Researcher: The target is a DUF4440 domain-containing protein from Eubacteriales Family XII. Incertae Sedis, possibly just one domain of it.

Target sequence: MERSLDQIRKDIDKGNAKWIQAWKNQDSVALSNAFHPNGAILTDGGAMMHGRKEIAEGIGQTMKRIGRAVFTIETIDVYHVDGDIYEKGKYTLTTEHTEDSSGNFVVVWKYGEDGELYFYRDIGI

Starting nanobody, numbered sequentially along the chain: QVQLQESGGGLVQAGGSLRLSCAVSGISISLLALYWYRQAPGKQRELVAIIRSGDRTNYADSAKGRFTISRDNTKNTVYLQMDNLKPEDTAVYYCNAKEYRFGYWGQGTQVTVSS

Computed backbone of the complex, before any changes:
């Protein structure tokens, strides 16, 4: 089934809303479930979390260190390449225990077998 | 709680050397990108050196060849070796660590280089 860019954009908005809500609630399991089963978070420091179990565990520890986090996300561009979906966007971030930040991001999305759109590669820079 | 504590600053004559330390508690530095910044009076804070996974390093042009960033994961400590110091190196030096998109800062240590 080929999806329109409008449908893909709505699905991205849904996934980003799950991301935002999970960080706000400090809910690492909900965050991990927003990822594809084969999804991964890659960090500039070299840490890499593969799959939902590692994401829940690693991000759970991060949530304890930083406290409650409030993200905003603005999608700028969406590209569809070989079944993978690339989102370029902007974020802002406020936490209890770290400095406020903002920046650009690129995320890879992938549809699951259930037809839902999931984070596939989140590249922290 | 994550804390970064710099030490090793002080007064040194031009041409001298100092070694800064940044002791990190509350998180393993093996998982982090680690930075040294500096801020001179009346100037913006500027990057000095970076150390990343695999001990890959990058330096500002002003530091290249004179400064060396390193770390000891067993002591959870980051270092900045500063050689051939010049009066223009006078600044407060800050340790900074990044976990994903989240940054932590130390309070800084003063380095003063007299002519």
């Amino acid at each position: 089934m080929e999806r329109s860019l409008d449908q893909i954009r709505k699905d991205i908005d849904k996934g980003n809303a799950k991301w935002i809500q999970a960080w706000k609630n400090q809910d690492s399991v909900a965050l991990s479930n927003a990822f594809h089963p084969n999804g991964a978070i890659l960090t500039d420091g070299g840490a890499m979390m593969h799959g939902r179990k590692e994401i829940a565990e690693g991000i759970g520890q991060t949530m304890k260190r930083i406290g409650r986090a409030v993200f905003t996300i603005e999608t700028i561009d969406v590209y569809h390449v070989d079944g993978d979906i690339y989102e370029k966007g902007k974020y802002t971030l406020t936490t209890e225990h770290t400095e406020d930040s903002s920046g650009n991001f690129v995320v890879v999305w992938k549809y699951g077998e259930d037809g839902e759109l999931y984070f596939y590669r989140d590249i922290g820079i | 709680q994550v804390q970064l504590q710099e030490s090793g600053g002080g007064l040194v004559q031009a041409g001298g050397s100092l070694r800064l330390s940044c002791a990190v508690s509350g998180i393993s530095i093996s998982l982090l990108a680690l930075y040294w910044y500096r801020q001179a009076p009346g100037k913006q804070r500027e990057l000095v050196a970076i150390i990343r996974s695999g001990d890959r390093t990058n330096y500002a042009d002003s530091a290249k060849g004179r400064f060396t960033i390193s770390r000891d994961n067993t002591k959870n400590t980051v270092y900045l070796q500063m050689d051939n110091l010049k009066p223009e190196d006078t600044a407060v030096y800050y340790c900074n660590a990044k976990e994903y998109r989240f940054g932590y800062w130390g309070q800084g240590t003063q380095v003063t280089v007299s002519s």

Every structure and binding outcome here comes from computation, not measurement.

What does L31G in CDR1 do?

Modeller: It ranks about the same, so the starting design remains the parent. Leucine and glycine both only graze target T43, G45 and A47. Binder S53 gains a backbone hydrogen bond with target G45, without evident benefit.

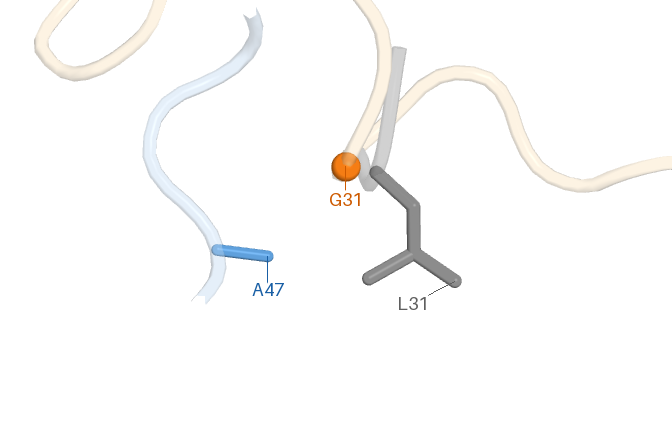
L31G near target A47, with the old side chain gray, the new one orange and target residues blue. Throughout, dashed lines are the polar contacts of just the one model drawn; a bond that most other predictions lack is treated as absent in the text.

Researcher: And Y100E, in CDR3?

Modeller: That is predicted to weaken binding greatly, and it is dropped. The tyrosine lies against target W19, I41, D122 and G124 and hydrogen-bonds to D122. Glutamate instead reaches target T43 and the backbone of D44. The likely cost is losing a ring from a hydrophobic patch while bringing negative charge near aspartates.

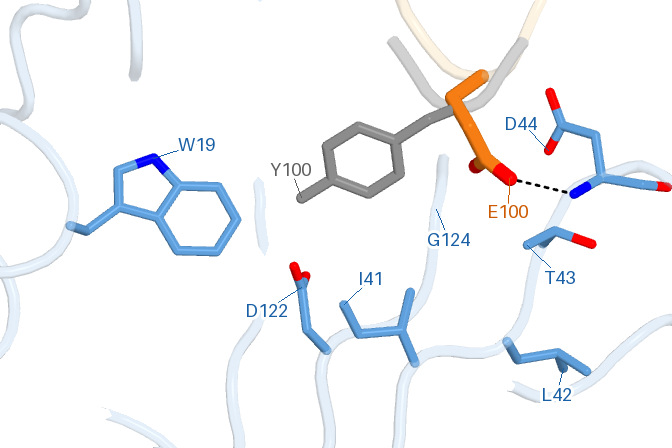
Y100E with target W19, I41, T43, D44 and D122.

Researcher: What about L31G+R101Y?

Modeller: The pair ranks better and becomes the parent. In CDR3, R101 touches target Y91, forms a salt bridge with D122 and hydrogen-bonds to the I123 backbone. Tyrosine keeps a hydrogen bond to D122 while nestling against target W19, F71, Y91 and G124. Binder Y100 also gains target W23, and S53 bonds to the target's G45 backbone. Since L31G alone is neutral, the gain probably comes from giving these aromatic neighbours an aromatic partner.

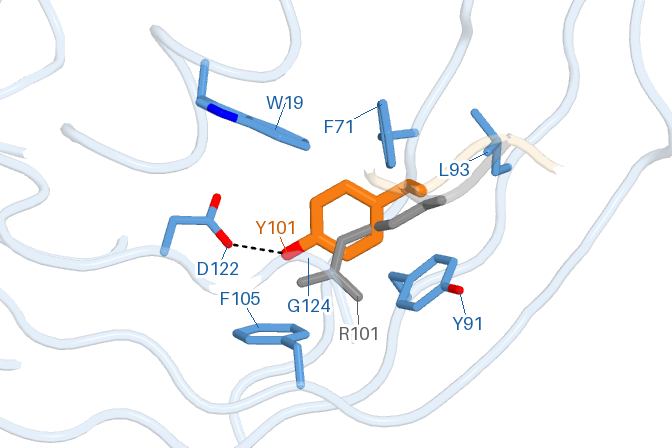
R101Y with target W19, F71, Y91 and D122.

Researcher: How does E99Y+Y101K fare?

Modeller: Far worse by the score, so the parent stays. It removes binder E99's hydrogen bond to target T62 and salt bridge with R65, along with the ring at 101. The variant has no reliable placement on the target, and the blame cannot be divided.

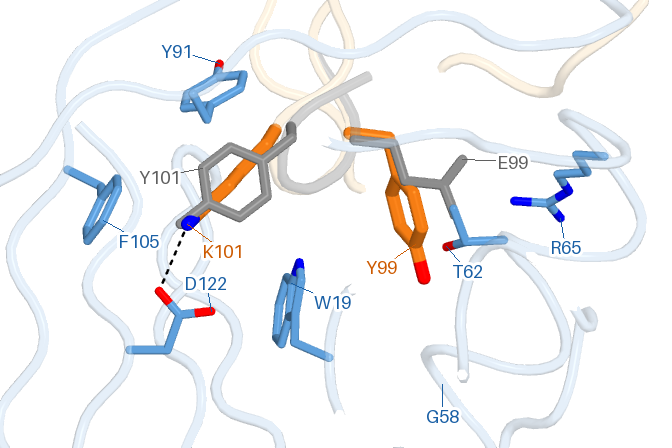
E99Y+Y101K with target W19, T62, R65, Y91 and D122.

Researcher: And E99L+G103I, both in CDR3?

Modeller: They are predicted to destabilize the complex severely and are discarded. Leucine cannot replace the glutamate's polar bonds. Binder G103 only skims target T98 and E99, but a branched residue might strain the loop. The pose is too uncertain to show which matters.

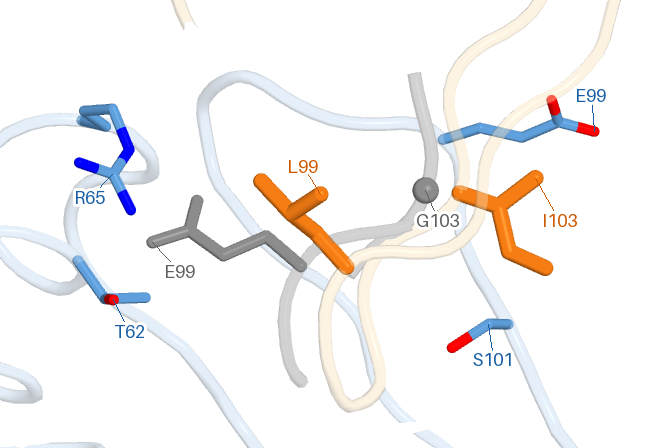
E99L+G103I with target T62, R65, E99 and S101.

Researcher: What happens with Y35Q+Y101R?

Modeller: The modelled interaction gets weaker, and the parent stands. In CDR1, Y35 hydrogen-bonds to target D44, whereas glutamine finds no lasting partner. Arginine at 101 regains the salt bridge with target D122 but gives up W19 and F71. Binder Y100 also loses target W23 and I59, and binder F102 loses F71. That fits a preference for tyrosine at 101, though Y35Q may contribute.

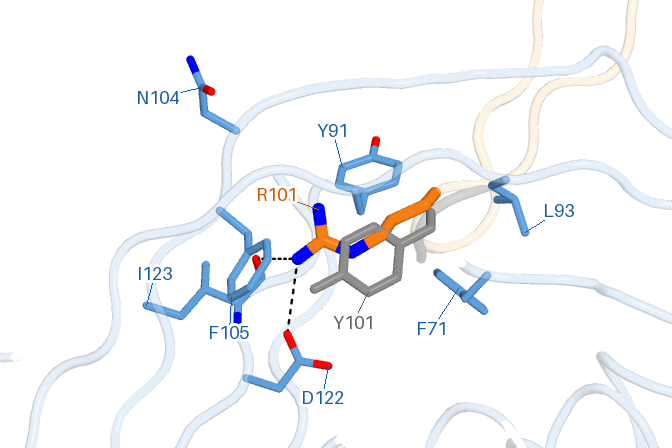
Y101R with target F71, Y91, D122 and I123.

Researcher: What does S53G do in CDR2?

Modeller: It is predicted to strengthen binding and is carried forward. Serine hydrogen-bonds to the backbone of target G45, while glycine makes a backbone-to-backbone bond with D44. Binder R52 now rests against that aspartate, although Y35 loses its bond to it. Glycine's flexibility may let CDR2 fit this target loop more closely.

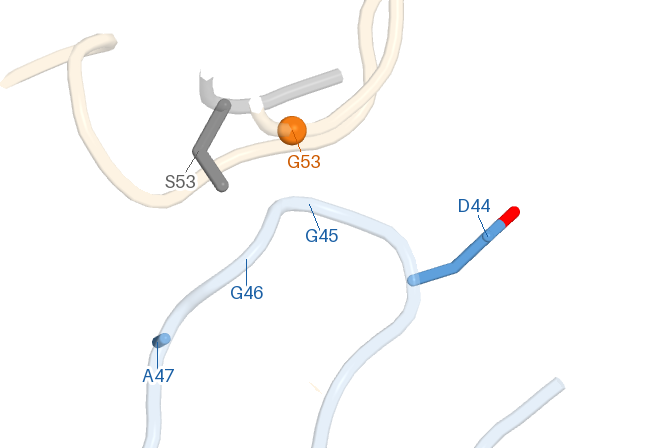
S53G with target D44, G45, G46 and A47.

Researcher: And I27V+R52K?

Modeller: The ranking hardly moves, so neither is kept. In CDR1, valine leans on target R65 as isoleucine does. Lysine at 52 still touches target D44 but lacks the arginine's salt bridge, and binder Y100 picks up target T43. That bridge appears dispensable.

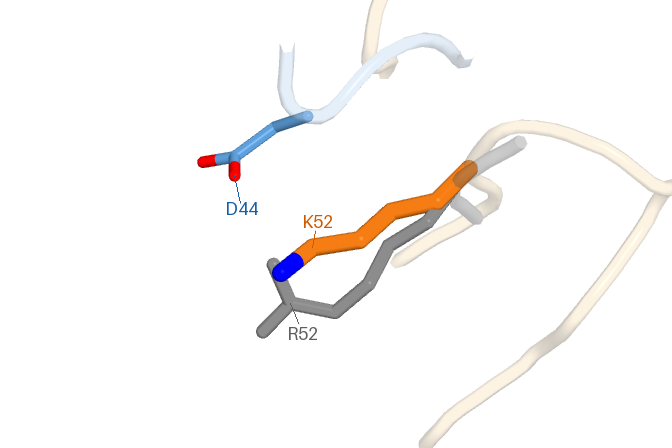
R52K with target D44.

Researcher: What about I27V+R52K+N58E?

Modeller: Again the design ranks level with the parent, which stays. Binder V27 and K52 touch target R65 and D44 as before. Neither asparagine nor glutamate at CDR2 position 58 engages the target consistently, which probably explains why the added charge is tolerated.

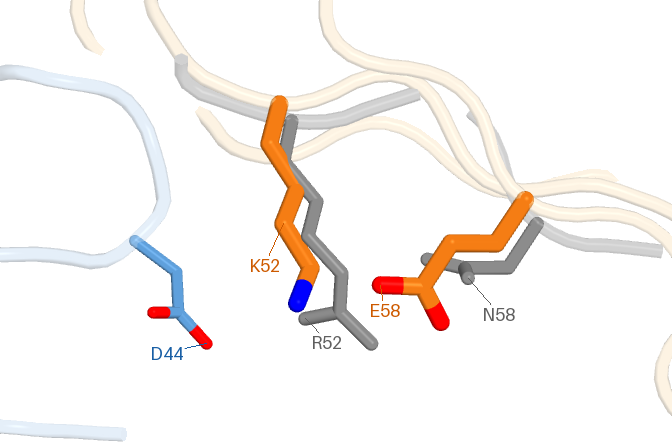
R52K+N58E with target D44.

Researcher: How does I27E do?

Modeller: It is far inferior by the score and is rejected. Glutamate keeps isoleucine's contact with target R65 and adds a salt bridge, and binder Y35 regains its bond to target D44. These contacts do not explain the loss. Possibly CDR1 needs a hydrophobic residue here to hold its shape.

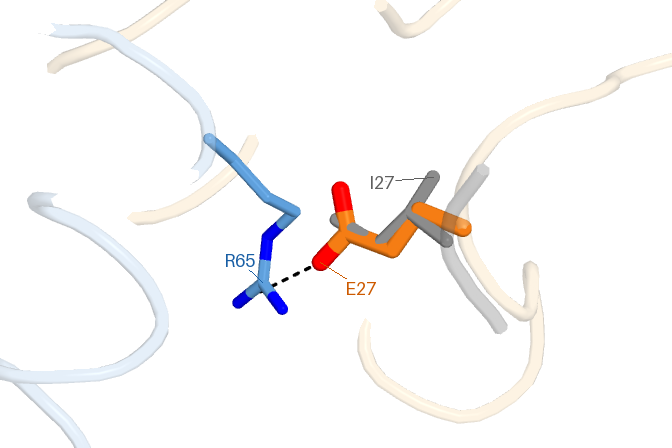
I27E with target R65.

Researcher: And I27V alone?

Modeller: Predicted binding is essentially unchanged, and the parent keeps isoleucine. Both side chains rest against target R65, so the slightly smaller hydrophobic residue seems sufficient.

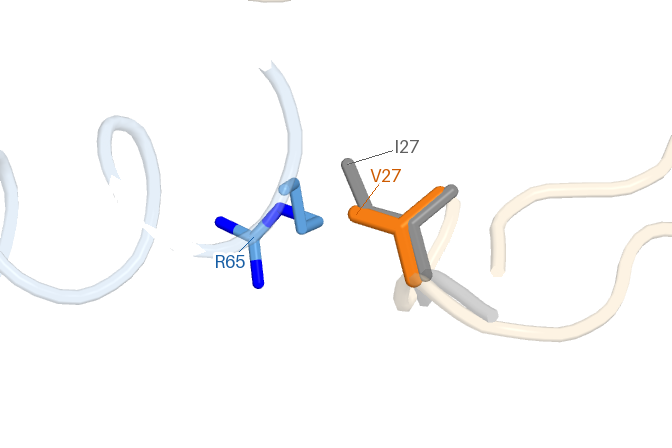
I27V with target R65.

Researcher: What comes of I27V+G31E+Y101P?

Modeller: The modelled interaction gets much weaker, and the set is dropped. V27 keeps target R65, and E31, like glycine, only brushes the region around target G45. Proline at 101 touches target W19, W23 and F71 but loses Y91 and the hydrogen bond to D122. Binder R52 and G53 lose contacts with target D44, and V2 leaves R65. New contacts, including binder Y104 with target I66, do not compensate. Proline is a plausible cause, but this step does not isolate it.

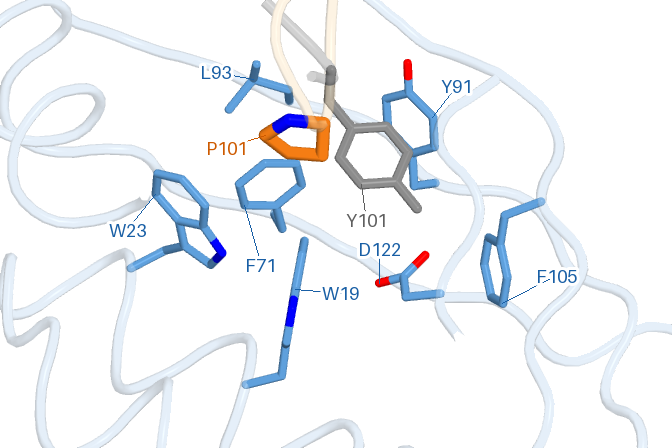
Y101P with target W19, W23, F71, Y91 and D122.

Researcher: And R52Y+Y101R+Y104W?

Modeller: That ranks far worse, leaving the parent in place. Tyrosine at 52 gives up the salt bridge and scarcely reaches target D44, and binder G53 loses its bond there. Arginine at 101 pairs with target D122 but again forfeits W19 and F71. Tryptophan at CDR3 position 104 keeps target T98 and adds I66. Both CDR2 and CDR3 lose contacts, so no single mutation can be blamed.

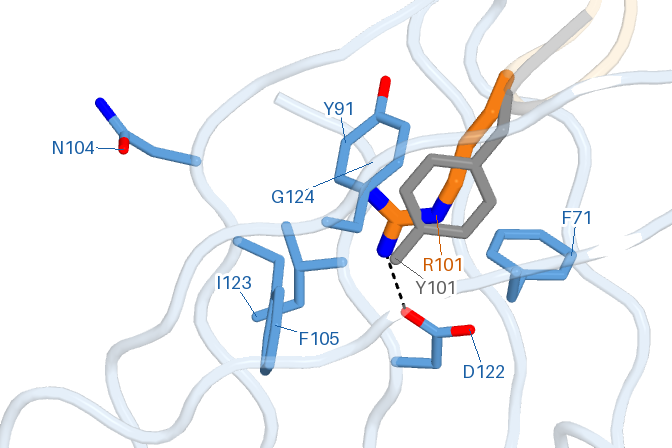
Y101R with target F71, Y91 and D122.

Researcher: What about G53S+E99R+G103H?

Modeller: A large weakening of binding is predicted, so they are not adopted. No dependable pose emerges, but the mutations undo the favourable glycine at 53, add bulk at 103, and put a positive charge where binder E99 pairs with target R65. Repulsion there is plausible but unproven.

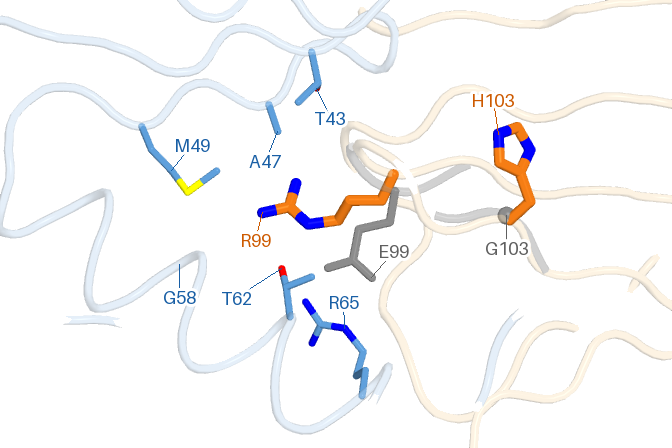
E99R+G103H laid onto the parent's pose, with target T43, A47, M49, T62 and R65.

Researcher: What does Y101P do by itself?

Modeller: It is predicted to destabilize the complex greatly, so tyrosine stays. Proline keeps target W19 and F71 and adds W23, but loses Y91 and the bond to D122. Binder Y35 and Y100 gain hydrogen bonds, while R52 and G53 lose contacts with target D44. Hydrophobic contact alone seems insufficient: proline lacks tyrosine's reach and hydroxyl, and may distort the loop. This mutation could account for the earlier triple's loss.

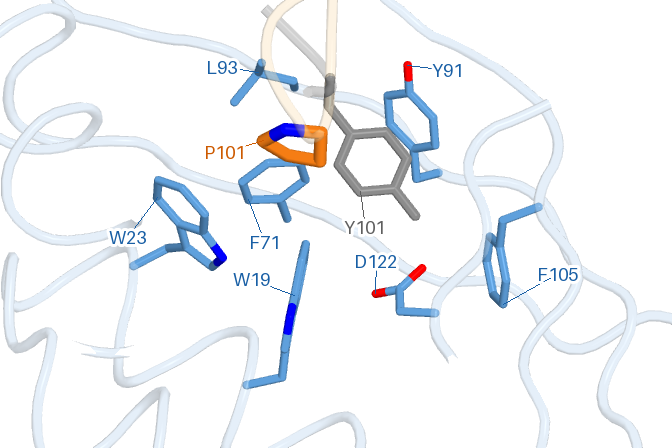
Y101P with target W19, W23, F71, Y91 and D122.

Researcher: And K98H+E99F in CDR3?

Modeller: The pair is far inferior by the score and is set aside. Binder K98 only lightly meets target I125, while phenylalanine at 99 cannot make the polar bonds to target T62 and R65. As with the other replacements of binder E99, the model cannot place the nanobody with confidence, though each comes with other mutations.

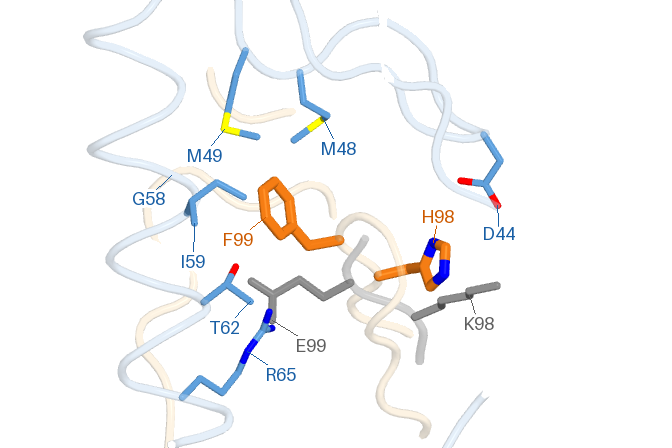
K98H+E99F with target D44, I59, T62 and R65.

Researcher: How does I27V+R52K+G54F fare?

Modeller: The modelled interaction gets stronger, making this the parent. V27 keeps target R65. Position 52 trades its salt bridge with target D44 for a hydrogen bond to the I125 backbone, while binder K98 now pairs with D44 and Y100 adds target T43. I27V+R52K is neutral without G54F, which points to the phenylalanine, at least in this combination. Yet neither residue at 54 holds a target contact, so the effect may be indirect, through the shape of CDR2.

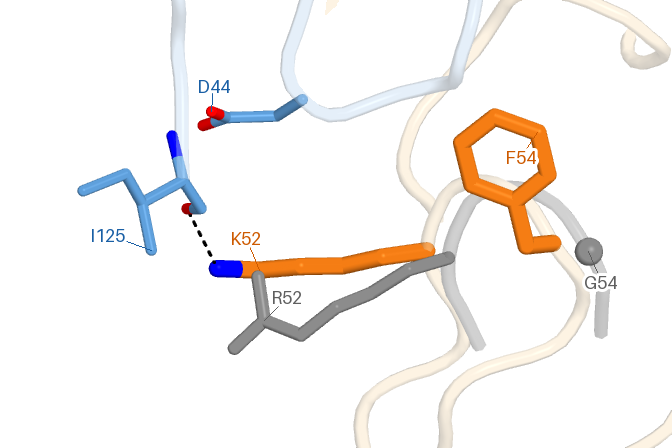
R52K+G54F with target D44 and I125.

Researcher: And Y100W+Y101R+G103D?

Modeller: It ranks far worse and is not kept. Binder Y100 sits among target W19, W23, I41, T43 and I59, and both tyrosines hydrogen-bond to target D122. Tryptophan may be too large, arginine removes the neighbouring ring, and aspartate adds charge near target E99. With no trustworthy pose, these remain guesses.

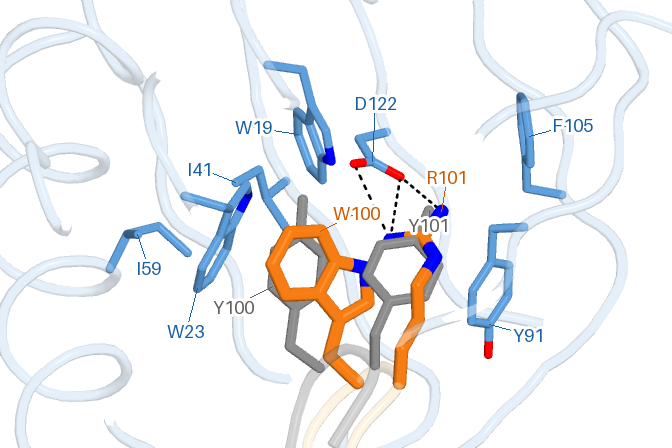
Y100W+Y101R with target W19, W23, I41, I59, Y91 and D122.

Researcher: Which design is best overall?

Modeller: The one carrying I27V+L31G+R52K+S53G+G54F+R101Y. It ranks far better than the start, and its interface is predicted with confidence.

Final sequence: QVQLQESGGGLVQAGGSLRLSCAVSGVSISGLALYWYRQAPGKQRELVAIIKGFDRTNYADSAKGRFTISRDNTKNTVYLQMDNLKPEDTAVYYCNAKEYYFGYWGQGTQVTVSS

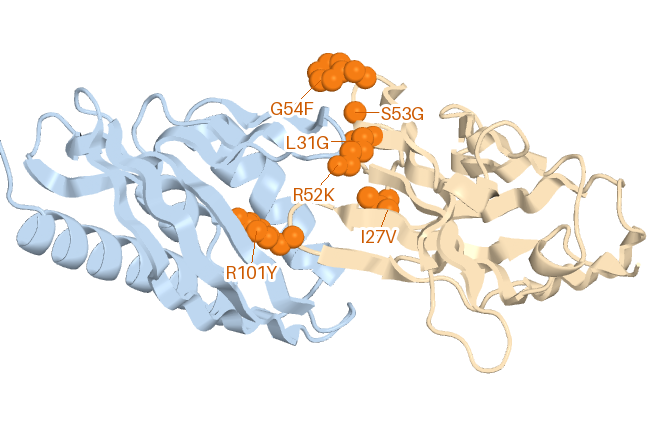
The final complex, with the target pale blue, the binder pale orange and side chains that differ from the start as orange spheres.

Researcher: What does this target want from a binder?

Modeller: The predictions favor an aromatic CDR3 core. Tyrosines at binder 100 and 101 cover the hydrophobic surface around target W19 and hydrogen-bond to D122. Binder F102, never varied, lies against target W23, T62, I66, F71, L93 and T95. Alongside, the predictions favor glutamate at binder 99 for target T62 and R65, and isoleucine or valine at 27 against R65.

At target D44, they favor glycine at binder 53 for a backbone bond and a nearby positive charge from R52 or K98. Phenylalanine at 54 helps in combination with V27 and K52, while 31 and 58 tolerate glycine and glutamate respectively.

They argue against glutamate at binder 27 or 100, proline at 101 and probably arginine there. Replacing binder E99 or G103 looks risky, though that evidence comes only from combined mutations. An extra salt bridge is no guarantee of better predicted binding.